Antibody substitutions against RNA polymerase subunit Rpo5

An arginine on a helix of the target, DNA-directed RNA polymerase subunit Rpo5, met a tyrosine and two acidic side chains of the starting antibody Fv. Around it lay a site mixing charged residues with leucines and isoleucines. All structures and binding outcomes here were computed, with no measured affinities behind them.

Target sequence: MTKKFDVLTHDLVPNHILLTEEETQELLKRYSITRGQLPKIKSSDVVVKQIGAKPGDVLKIIRRSLTAGKAVAYRLVID

Starting design: VH: QVQLQQSGAELVKPGASVKLSCKASGYTFTSYEYNWVRQRPEQGLEWIGWIYARNGQTQYNEKFKGKATLTTDTSSSTAYMQLSRLTSEDSAVYFCARESAVSGFAYWGQGTLVTVSA VL: DIVMTQSPATLSVTPGDRVSLSCRASQSIDDDLHWYQQKSHESPRLLIKYASELVSGIPSRFSGSGSGSDFTLSINSVEPEDVGVYYCQNDYDDADTFGAGTKLELK

In silico complex, binder last:
């Protein structure tokens, strides 16, 4: 593998998607969970600040890599 | 209300380039990925690629690398696709769509007809 | 790349028929499969997400089933307004690939 492949294997910055309330409710219904059961992310997190997310918002985080492909996580923003 | 409004039809000559637009409204533009889909006359849907508006990161269908270039302008809440070195095979309707965070393409633009005519 | 294969290519039906449309993935994609309807001169419309979840506002005569690599869209009793092309879409990887579509038409 070359230097180009090494660059491509660096972690891509995950895409953080701010869910609407309707999308949040669809997520919670799909997994039969409550908002409070989601894993958490602090409102002080640099990315949370950059996208303007507030406590109570839910983020979809998409991480893409050569080896693992697409991995999706959800986080509840808290103080 | 989430809306995607696409630019009007294009009539262009072979070898030219065209830049199509997809203006988003009703939500925070930078928080989403925008997809482009080609449909040639009487053909199926072909995924072209997506762009994440916050950082400009893209993923392309290999078939369209070198043909399509995706960009965004956050100040106008607009996603763009430039198609280069046009041939008659590029004559098609081009859709933009927003991938929902929880579901497939829940929101579609109305499509832009591109006609490449010698 | 994951290849999505739809069959049949065309299905001619009479109103009231129960129909099933097939979509097969070249590898397992769990339930990351969406179905779309496209009527003549319109944009595609999302019908079913995650193989079986009916989108709000879609008539209950539509249903989806399957997981892994074999998926089915069913219309319990076809209506004349159901004429159009139906596409499945892989959402398992970054490629977001579509099947070639099944055209539903009236006899």
């Amino acid at each position: 593998m070359t230097k180009k492949f090494d660059v491509l294997t660096h972690d891509l910055v995950p895409n953080h998607i701010l869910l609407t309330e309707e999308e949040t409710q669809e997520l919670l219904k799909r997994y039969s969970i409550t908002r409070g059961q989601l894993p958490k992310i602090k409102s002080s997190d640099v990315v949370v600040k950059q996208i303007g997310a507030k406590p109570g918002d839910v983020l979809k985080i998409i991480r893409r890599s050569l080896t693992a492909g697409k991995a999706v996580a959800y986080r509840l923003v808290i103080d | 209300q989430v809306q995607l409004q696409q630019s009007g039809a294009e009539l262009v000559k072979p070898g030219a380039s065209v830049k199509l637009s997809c203006k988003a409204s009703g939500y925070t533009f930078t928080s989403y990925e925008y997809n482009w889909v080609r449909q040639r006359p009487e053909q199926g849907l072909e995924w072209i690629g997506w762009i994440y508006a916050r950082n400009g990161q893209t993923q392309y269908n290999e078939k369209f690398k070198g043909k399509a270039t995706l960009t965004t302008d956050t100040s106008s809440s607009t996603a763009y696709m430039q198609l280069s070195r046009l041939t008659s095979e590029d004559s098609a309707v081009y859709f933009c769509a927003r991938e929902s965070a929880v579901s497939g393409f829940a929101y579609w633009g109305q499509g832009t007809l591109v006609t490449v005519s010698a | 790349d994951i290849v999505m294969t739809q069959s049949p290519a065309t299905l001619s039906v009479t109103p009231g028929d129960r129909v099933s449309l097939s979509c097969r993935a070249s590898q397992s994609i769990d339930d990351d499969l969406h179905w779309y309807q496209q009527k003549s001169h319109e944009s595609p419309r999302l019908l079913i997400k995650y193989a079986s979840e009916l989108v709000s506002g879609i008539p209950s005569r539509f249903s989806g089933s399957g997981s892994g690599s074999d998926f089915t869209l069913s219309i319990n009793s076809v209506e004349p307004e159901d004429v159009g092309v139906y596409y499945c879409q892989n959402d398992y990887d970054d490629a977001d690939t579509f099947g070639a579509g099944t055209k539903l038409e009236l006899k």

Numbering runs sequentially along each chain. Antibody residues are marked heavy or light; all others belong to the target.

Candidate 1 had tyrosine in place of heavy Gln57, glutamate in place of heavy Ala101 and glycine in place of light Asp94. The glutamine had grazed Val13 and Asn15, the alanine had contacted Leu19 and Lys60, and the aspartate had formed a salt bridge with Arg64. The variant was predicted to bind worse than the start. It found no reliable pose, perhaps because glutamate brought bulk and charge against Leu19, though no substitution was isolated.

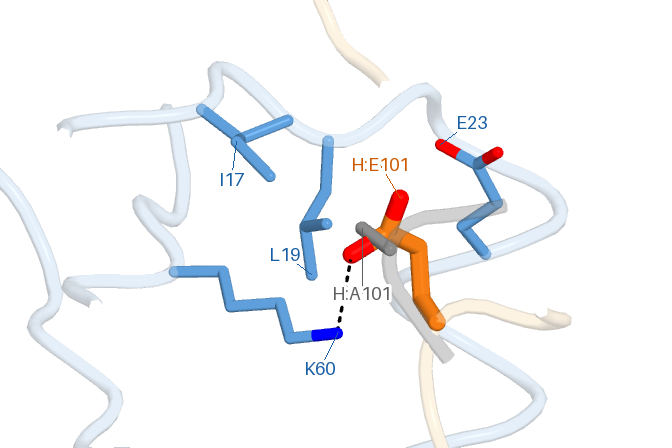
Glutamate in place of heavy Ala101 near Leu19, Glu23 and Lys60, with old side chains gray, new ones orange and target residues blue. Only one of the repeated predictions is pictured each time, with dashes for its possible hydrogen bonds; the text follows the consensus of the predictions, so the two can differ.

Candidate 2 had glycine in place of heavy Ser31, aspartate in place of heavy Glu33 and leucine in place of light Tyr92. The serine had rested on Leu18, the glutamate had bonded to Asn15 and Arg64, and the tyrosine had brushed Lys70. Predicted binding decreased. The pose was uncertain; the shorter side chains may have fallen short of their partners.

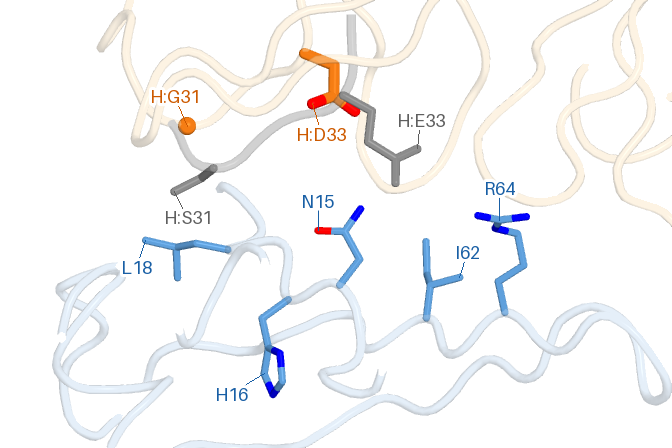
Aspartate in place of heavy Glu33 and glycine in place of heavy Ser31, near Asn15, Leu18 and Arg64.

Candidate 3 had tryptophan in place of heavy Tyr52, phenylalanine in place of light Tyr50 and serine in place of light Asp94. The old residues had contacted Asn15 and the His16 backbone, Arg30, and Arg64, respectively. For predicted binding, the set was neutral, and the starting design stayed. Both rings kept their packing, while the His16 hydrogen bond and this Arg64 salt bridge disappeared, suggesting that neither was essential.

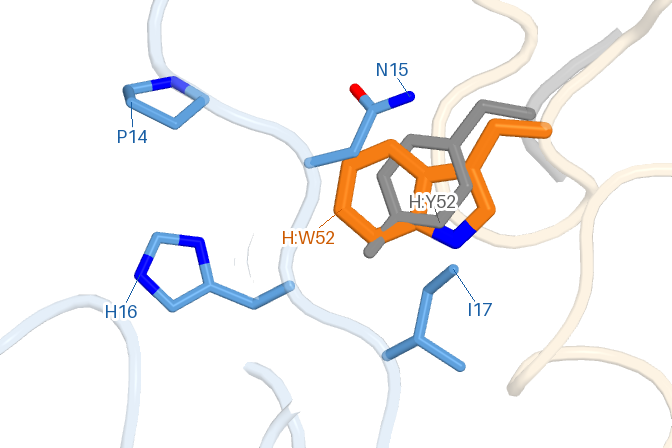
Tryptophan in place of heavy Tyr52, beside Asn15, His16 and Ile17.

Candidate 4 had glutamate in place of heavy Arg98, asparagine in place of light Tyr50 and threonine in place of light Asp91. The arginine had paired with Glu23, the tyrosine had lain against Arg30, and the aspartate had paired with Lys70. These substitutions were expected to lower affinity. No dependable pose emerged. Losing the ring, losing the salt bridges or facing Glu23 with a like charge could each have contributed.

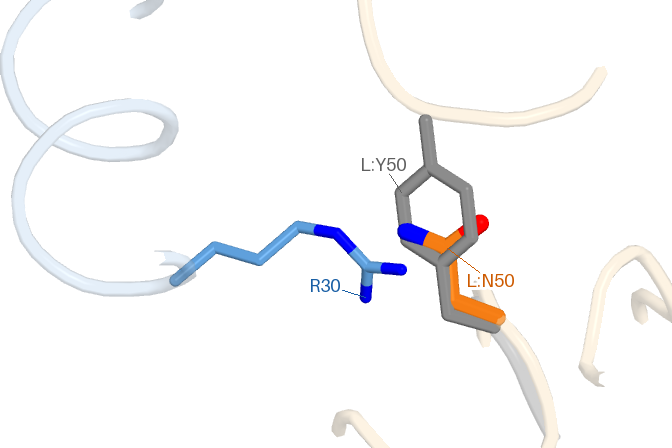
Asparagine in place of light Tyr50 near Arg30, with the variant laid onto the earlier pose.

Candidate 5 had glycine in place of light Asp93, a CDR-L3 residue that only skimmed Lys70. This rendered the binder more potent in prediction, making it the best design so far. Glycine also skimmed Lys70, but heavy Tyr52 gained packing on Ile17 and heavy Gln57 gained hydrogen bonds to Val13 and Asn15, while light Asp94 lost its Arg64 salt bridge. A more flexible, less acidic loop may have let the antibody settle differently.

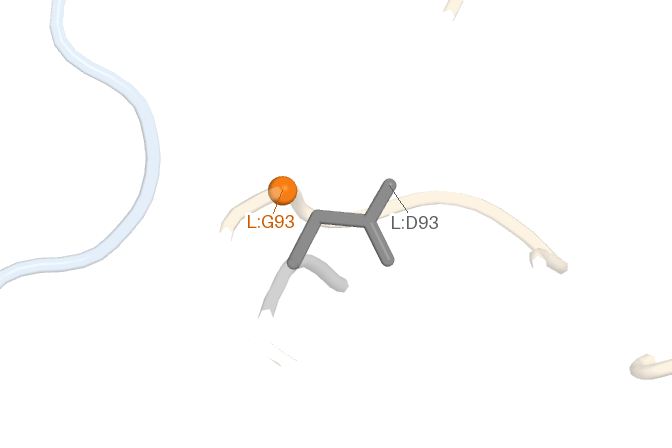
Glycine in place of light Asp93, with no target residue close enough to draw.

Candidate 6 had glutamine in place of heavy Ser31, which had packed on Leu18, and aspartate in place of heavy Gln57, which had contacted Leu12, Val13 and Asn15. Relative to candidate 5, predicted affinity was raised, and both were kept. The pose shifted: heavy Gln31 reached Thr20, and heavy Asp57 retained a bond to Asn15. Heavy Tyr52 and Arg54 took over Leu18 from heavy Tyr32, and heavy Gln59 bonded to Arg64. This reseating plausibly explained the gain, which belonged to the pair.

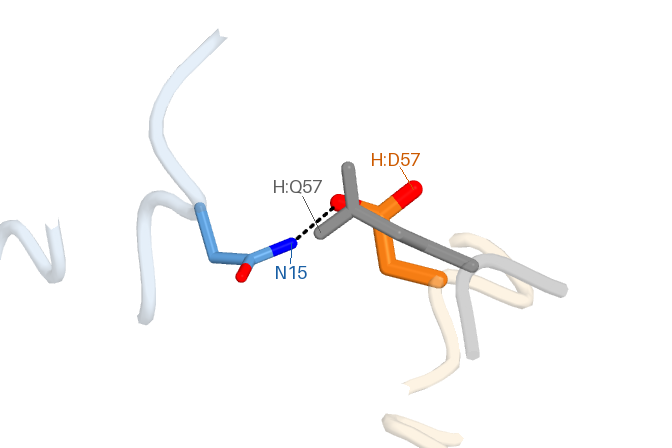
Aspartate in place of heavy Gln57 beside Asn15, with the old binder laid onto the new pose.

Candidate 7 had histidine in place of heavy Val102. This CDR-H3 valine had nestled among Leu19, Glu23, Glu26 and Leu27, its backbone bonded to Arg30. The variant was predicted to bind far worse than candidate 6. It could not be placed confidently, probably because a larger, polar ring did not fit this partly hydrophobic recess.

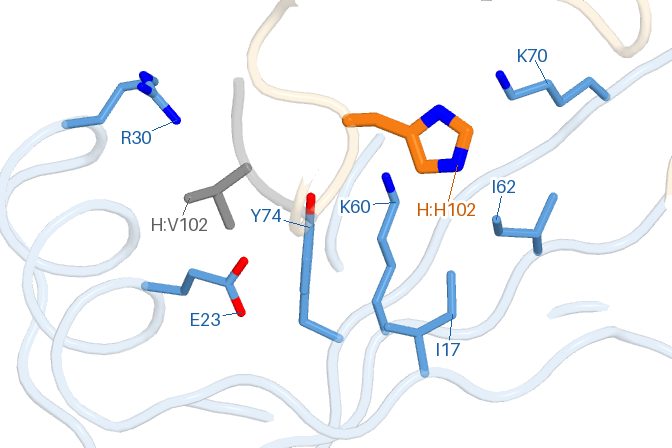
Histidine in place of heavy Val102 near Glu23, Arg30 and Lys60, with the variant laid onto the earlier pose.

Candidate 8 had leucine in place of heavy Ala101, which had touched Leu19 and made backbone hydrogen bonds to Glu23 and Lys60. The predicted change in binding was a large decrease. No trustworthy pose remained. Since greasy leucine fared poorly, as had the set containing glutamate here, size was the likely obstacle: those backbone bonds required a close approach.

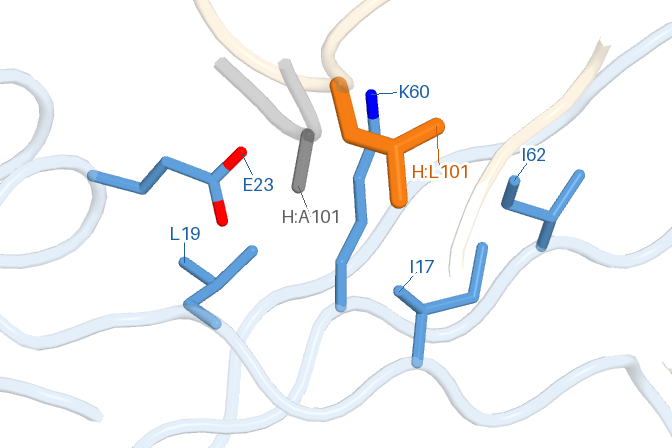
Leucine in place of heavy Ala101, near Ile17, Leu19, Glu23 and Lys60.

Candidate 9 had threonine in place of heavy Ser100, which had hydrogen-bonded to Glu23. As far as modelled binding went, this was strongly detrimental. The placement became unreliable. Threonine retained a hydroxyl, so its extra methyl may have crowded the helix or distorted the loop.

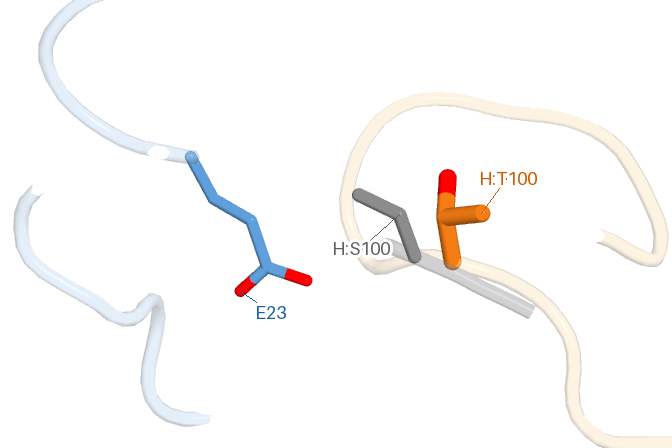
Threonine in place of heavy Ser100, beside Glu23.

Candidate 10 had leucine in place of heavy Tyr52, which had lain on Ile17 and bonded to the Leu18 backbone. The substitution was expected to lower affinity sharply. No convincing pose survived. Leucine offered neither ring nor hydroxyl; tryptophan's tolerance in candidate 3, albeit in the earlier pose, hinted that the aromatic surface mattered.

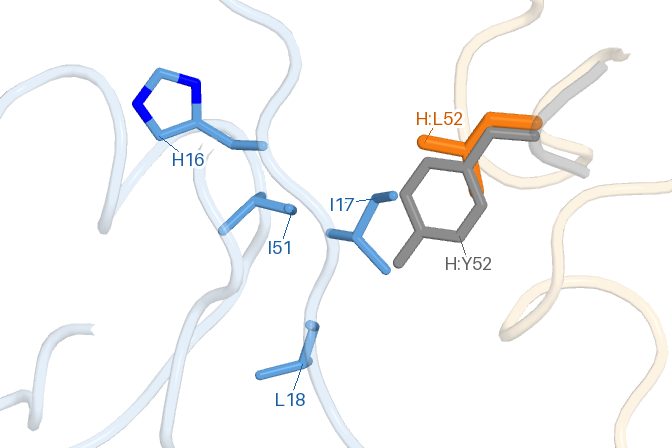
Leucine in place of heavy Tyr52 near Ile17, Leu18 and Ile51, with the variant laid onto the earlier pose.

Candidate 11 had serine in place of heavy Glu99, which had initially paired with Lys70 but now lacked any steady partner. This made for a more potent binder in the model, and it became the best design so far. Serine made no lasting contact either. Heavy Ser100 gained packing on Glu23, while hydrogen bonds from heavy Gln59 to Arg64 and light Asp94 to Lys70 lapsed. The contacts explained little; removing an unpaired charge may have helped.

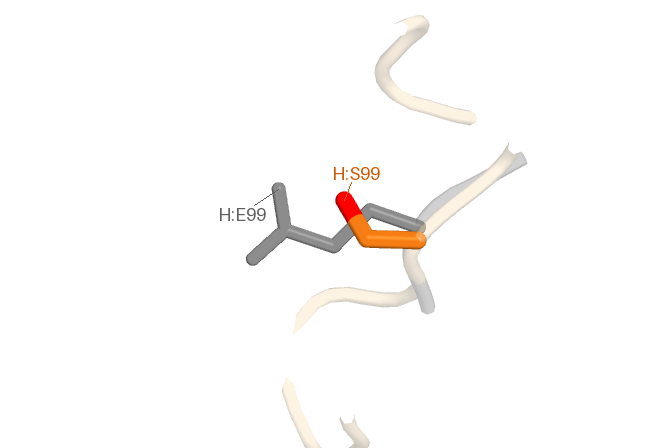
Serine in place of heavy Glu99, with no target residue near enough to draw.

Candidate 12 had glycine in place of heavy Ser103, which had grazed Glu26, and lysine in place of light Tyr50, which had packed on Arg30. Against candidate 11, computed affinity was greatly lowered. The pose was unresolved. Lysine may have repelled Arg30, or glycine may have loosened CDR-H3.

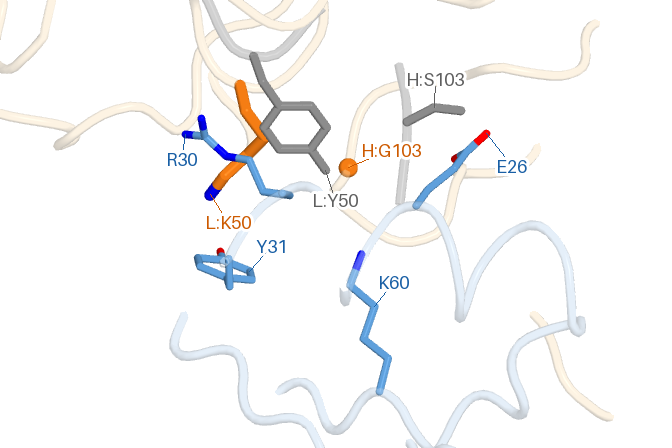
Lysine in place of light Tyr50 and glycine in place of heavy Ser103, near Glu26 and Arg30.

Candidate 13 had asparagine in place of heavy Gln31, which had rested on Thr20. The variant was predicted to bind worse. Asparagine still touched Thr20, but heavy Arg54 lost its bond to Ile51, heavy Val102 left Leu27, and light Asp91 lost its backbone bond to Lys70. The shorter amide may have tugged the interface out of alignment.

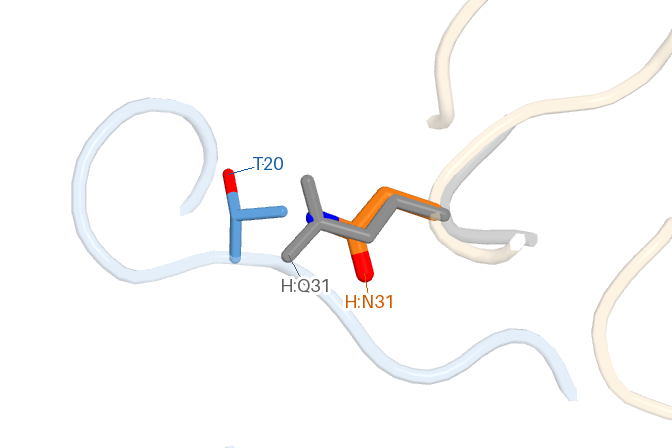
Asparagine in place of heavy Gln31, beside Thr20.

Candidate 14 had glycine in place of heavy Asn55, valine in place of light Gly93 and glutamate in place of light Asp94. The first two old residues had brushed His16 and Lys70, respectively, and the aspartate had rested on Gly69. Computed binding decreased. Light Glu94 paired with Arg64 and packed on Lys70, yet heavy Arg54 left Leu18 and light Asp91 lost its backbone bond to Lys70. Valine may have stiffened the loop, and the new salt bridge apparently could not compensate.

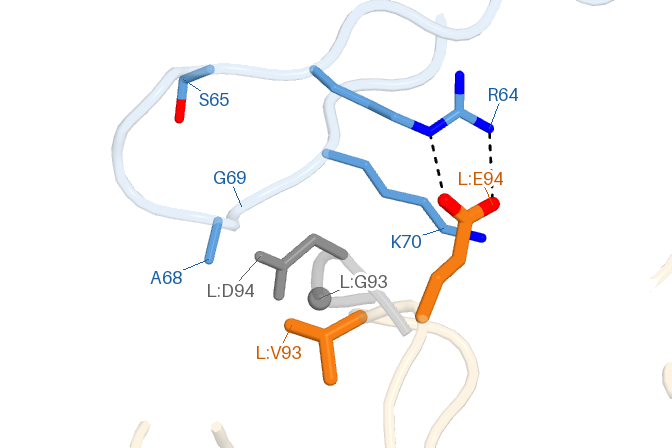
Glutamate in place of light Asp94 and valine in place of light Gly93, near Arg64, Gly69 and Lys70.

Candidate 15 had leucine in place of heavy Arg54, which had stretched across Leu18 and Ile51 and bonded to the Ile51 backbone. For predicted binding, this was highly detrimental. Leucine scarcely reached Ile51, and the pose moved: heavy Gln31 traded Thr20 for Leu18 and Ile51, while heavy Tyr52 lost Ile17 and Leu18. Arginine's long stem and polar tip had probably anchored this edge together.

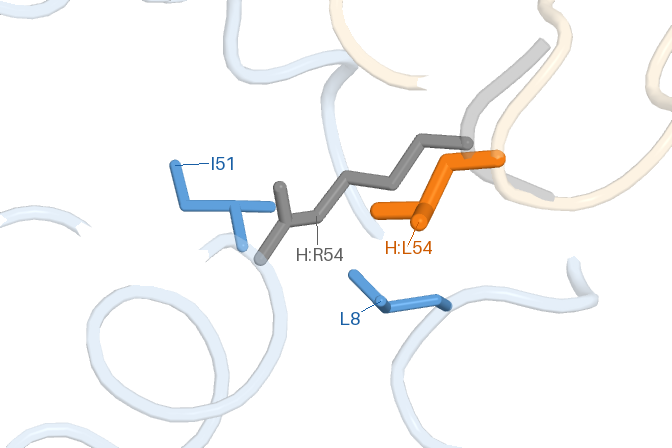
Leucine in place of heavy Arg54 near Leu8 and Ile51, with the old binder laid onto the new pose.

Candidate 16 had glutamine in place of heavy Glu33, glycine in place of light Asp30 and proline in place of light Ala95. Only the glutamate had held a steady contact, against Ile17. The set was expected to raise affinity over candidate 11 and was kept. Glutamine preserved that packing, and the other two stayed clear of the target. Neutralizing a charge beside isoleucine or adjusting the light loops may have helped, but credit could not be divided.

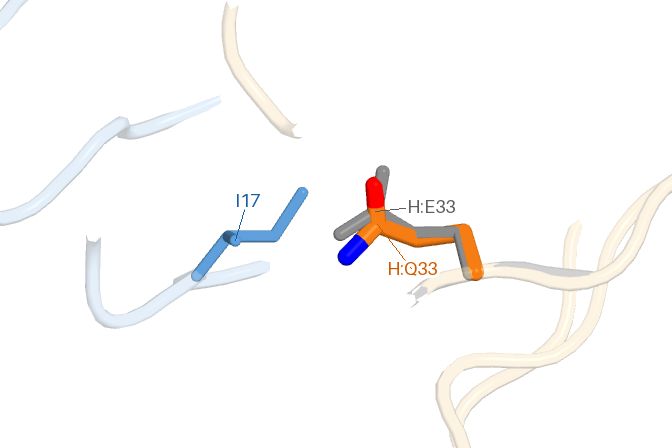
Glutamine in place of heavy Glu33, against Ile17.

Candidate 16 was the best overall, with a confidently modelled interface and far better predicted binding than the start. It carried heavy Gln31, Gln33, Asp57 and Ser99, with light Gly30, Gly93 and Pro95.

Final design: VH: QVQLQQSGAELVKPGASVKLSCKASGYTFTQYQYNWVRQRPEQGLEWIGWIYARNGDTQYNEKFKGKATLTTDTSSSTAYMQLSRLTSEDSAVYFCARSSAVSGFAYWGQGTLVTVSA VL: DIVMTQSPATLSVTPGDRVSLSCRASQSIGDDLHWYQQKSHESPRLLIKYASELVSGIPSRFSGSGSGSDFTLSINSVEPEDVGVYYCQNDYGDPDTFGAGTKLELK

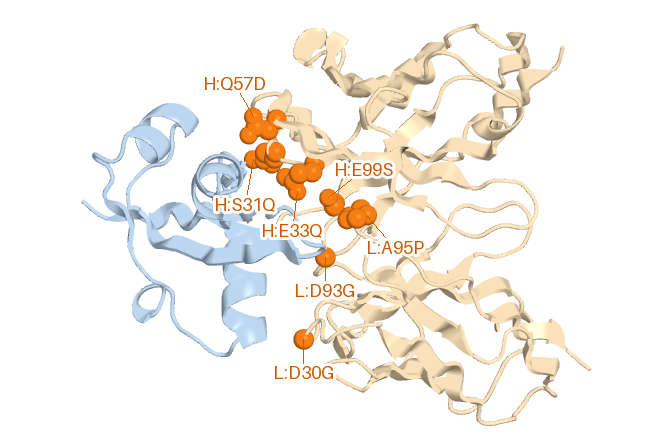
The final complex, with the target pale blue, the binder pale orange and side chains differing from the start as orange spheres.

The predictions favored small residues where CDR-H3 met Leu19, Glu23 and Leu27: heavy Ser100, Ala101 and Val102. Along Ile17, Leu18 and Ile51, they favored aromatic heavy Tyr52 and long, hydrogen-bonding heavy Arg54, with heavy Gln31 reaching Thr20. Arg30 appeared to suit a ring at light position 50 beside light Glu53. Light Lys49 paired with Glu26, and light Asp91 and Asp96 with Lys70, though none was tested alone. The predictions argued against enlarging the CDR-H3 tip, shortening heavy positions 31, 52 or 54, relying on an Arg64 salt bridge, and keeping poorly paired acids such as light Asp93 and heavy Glu99.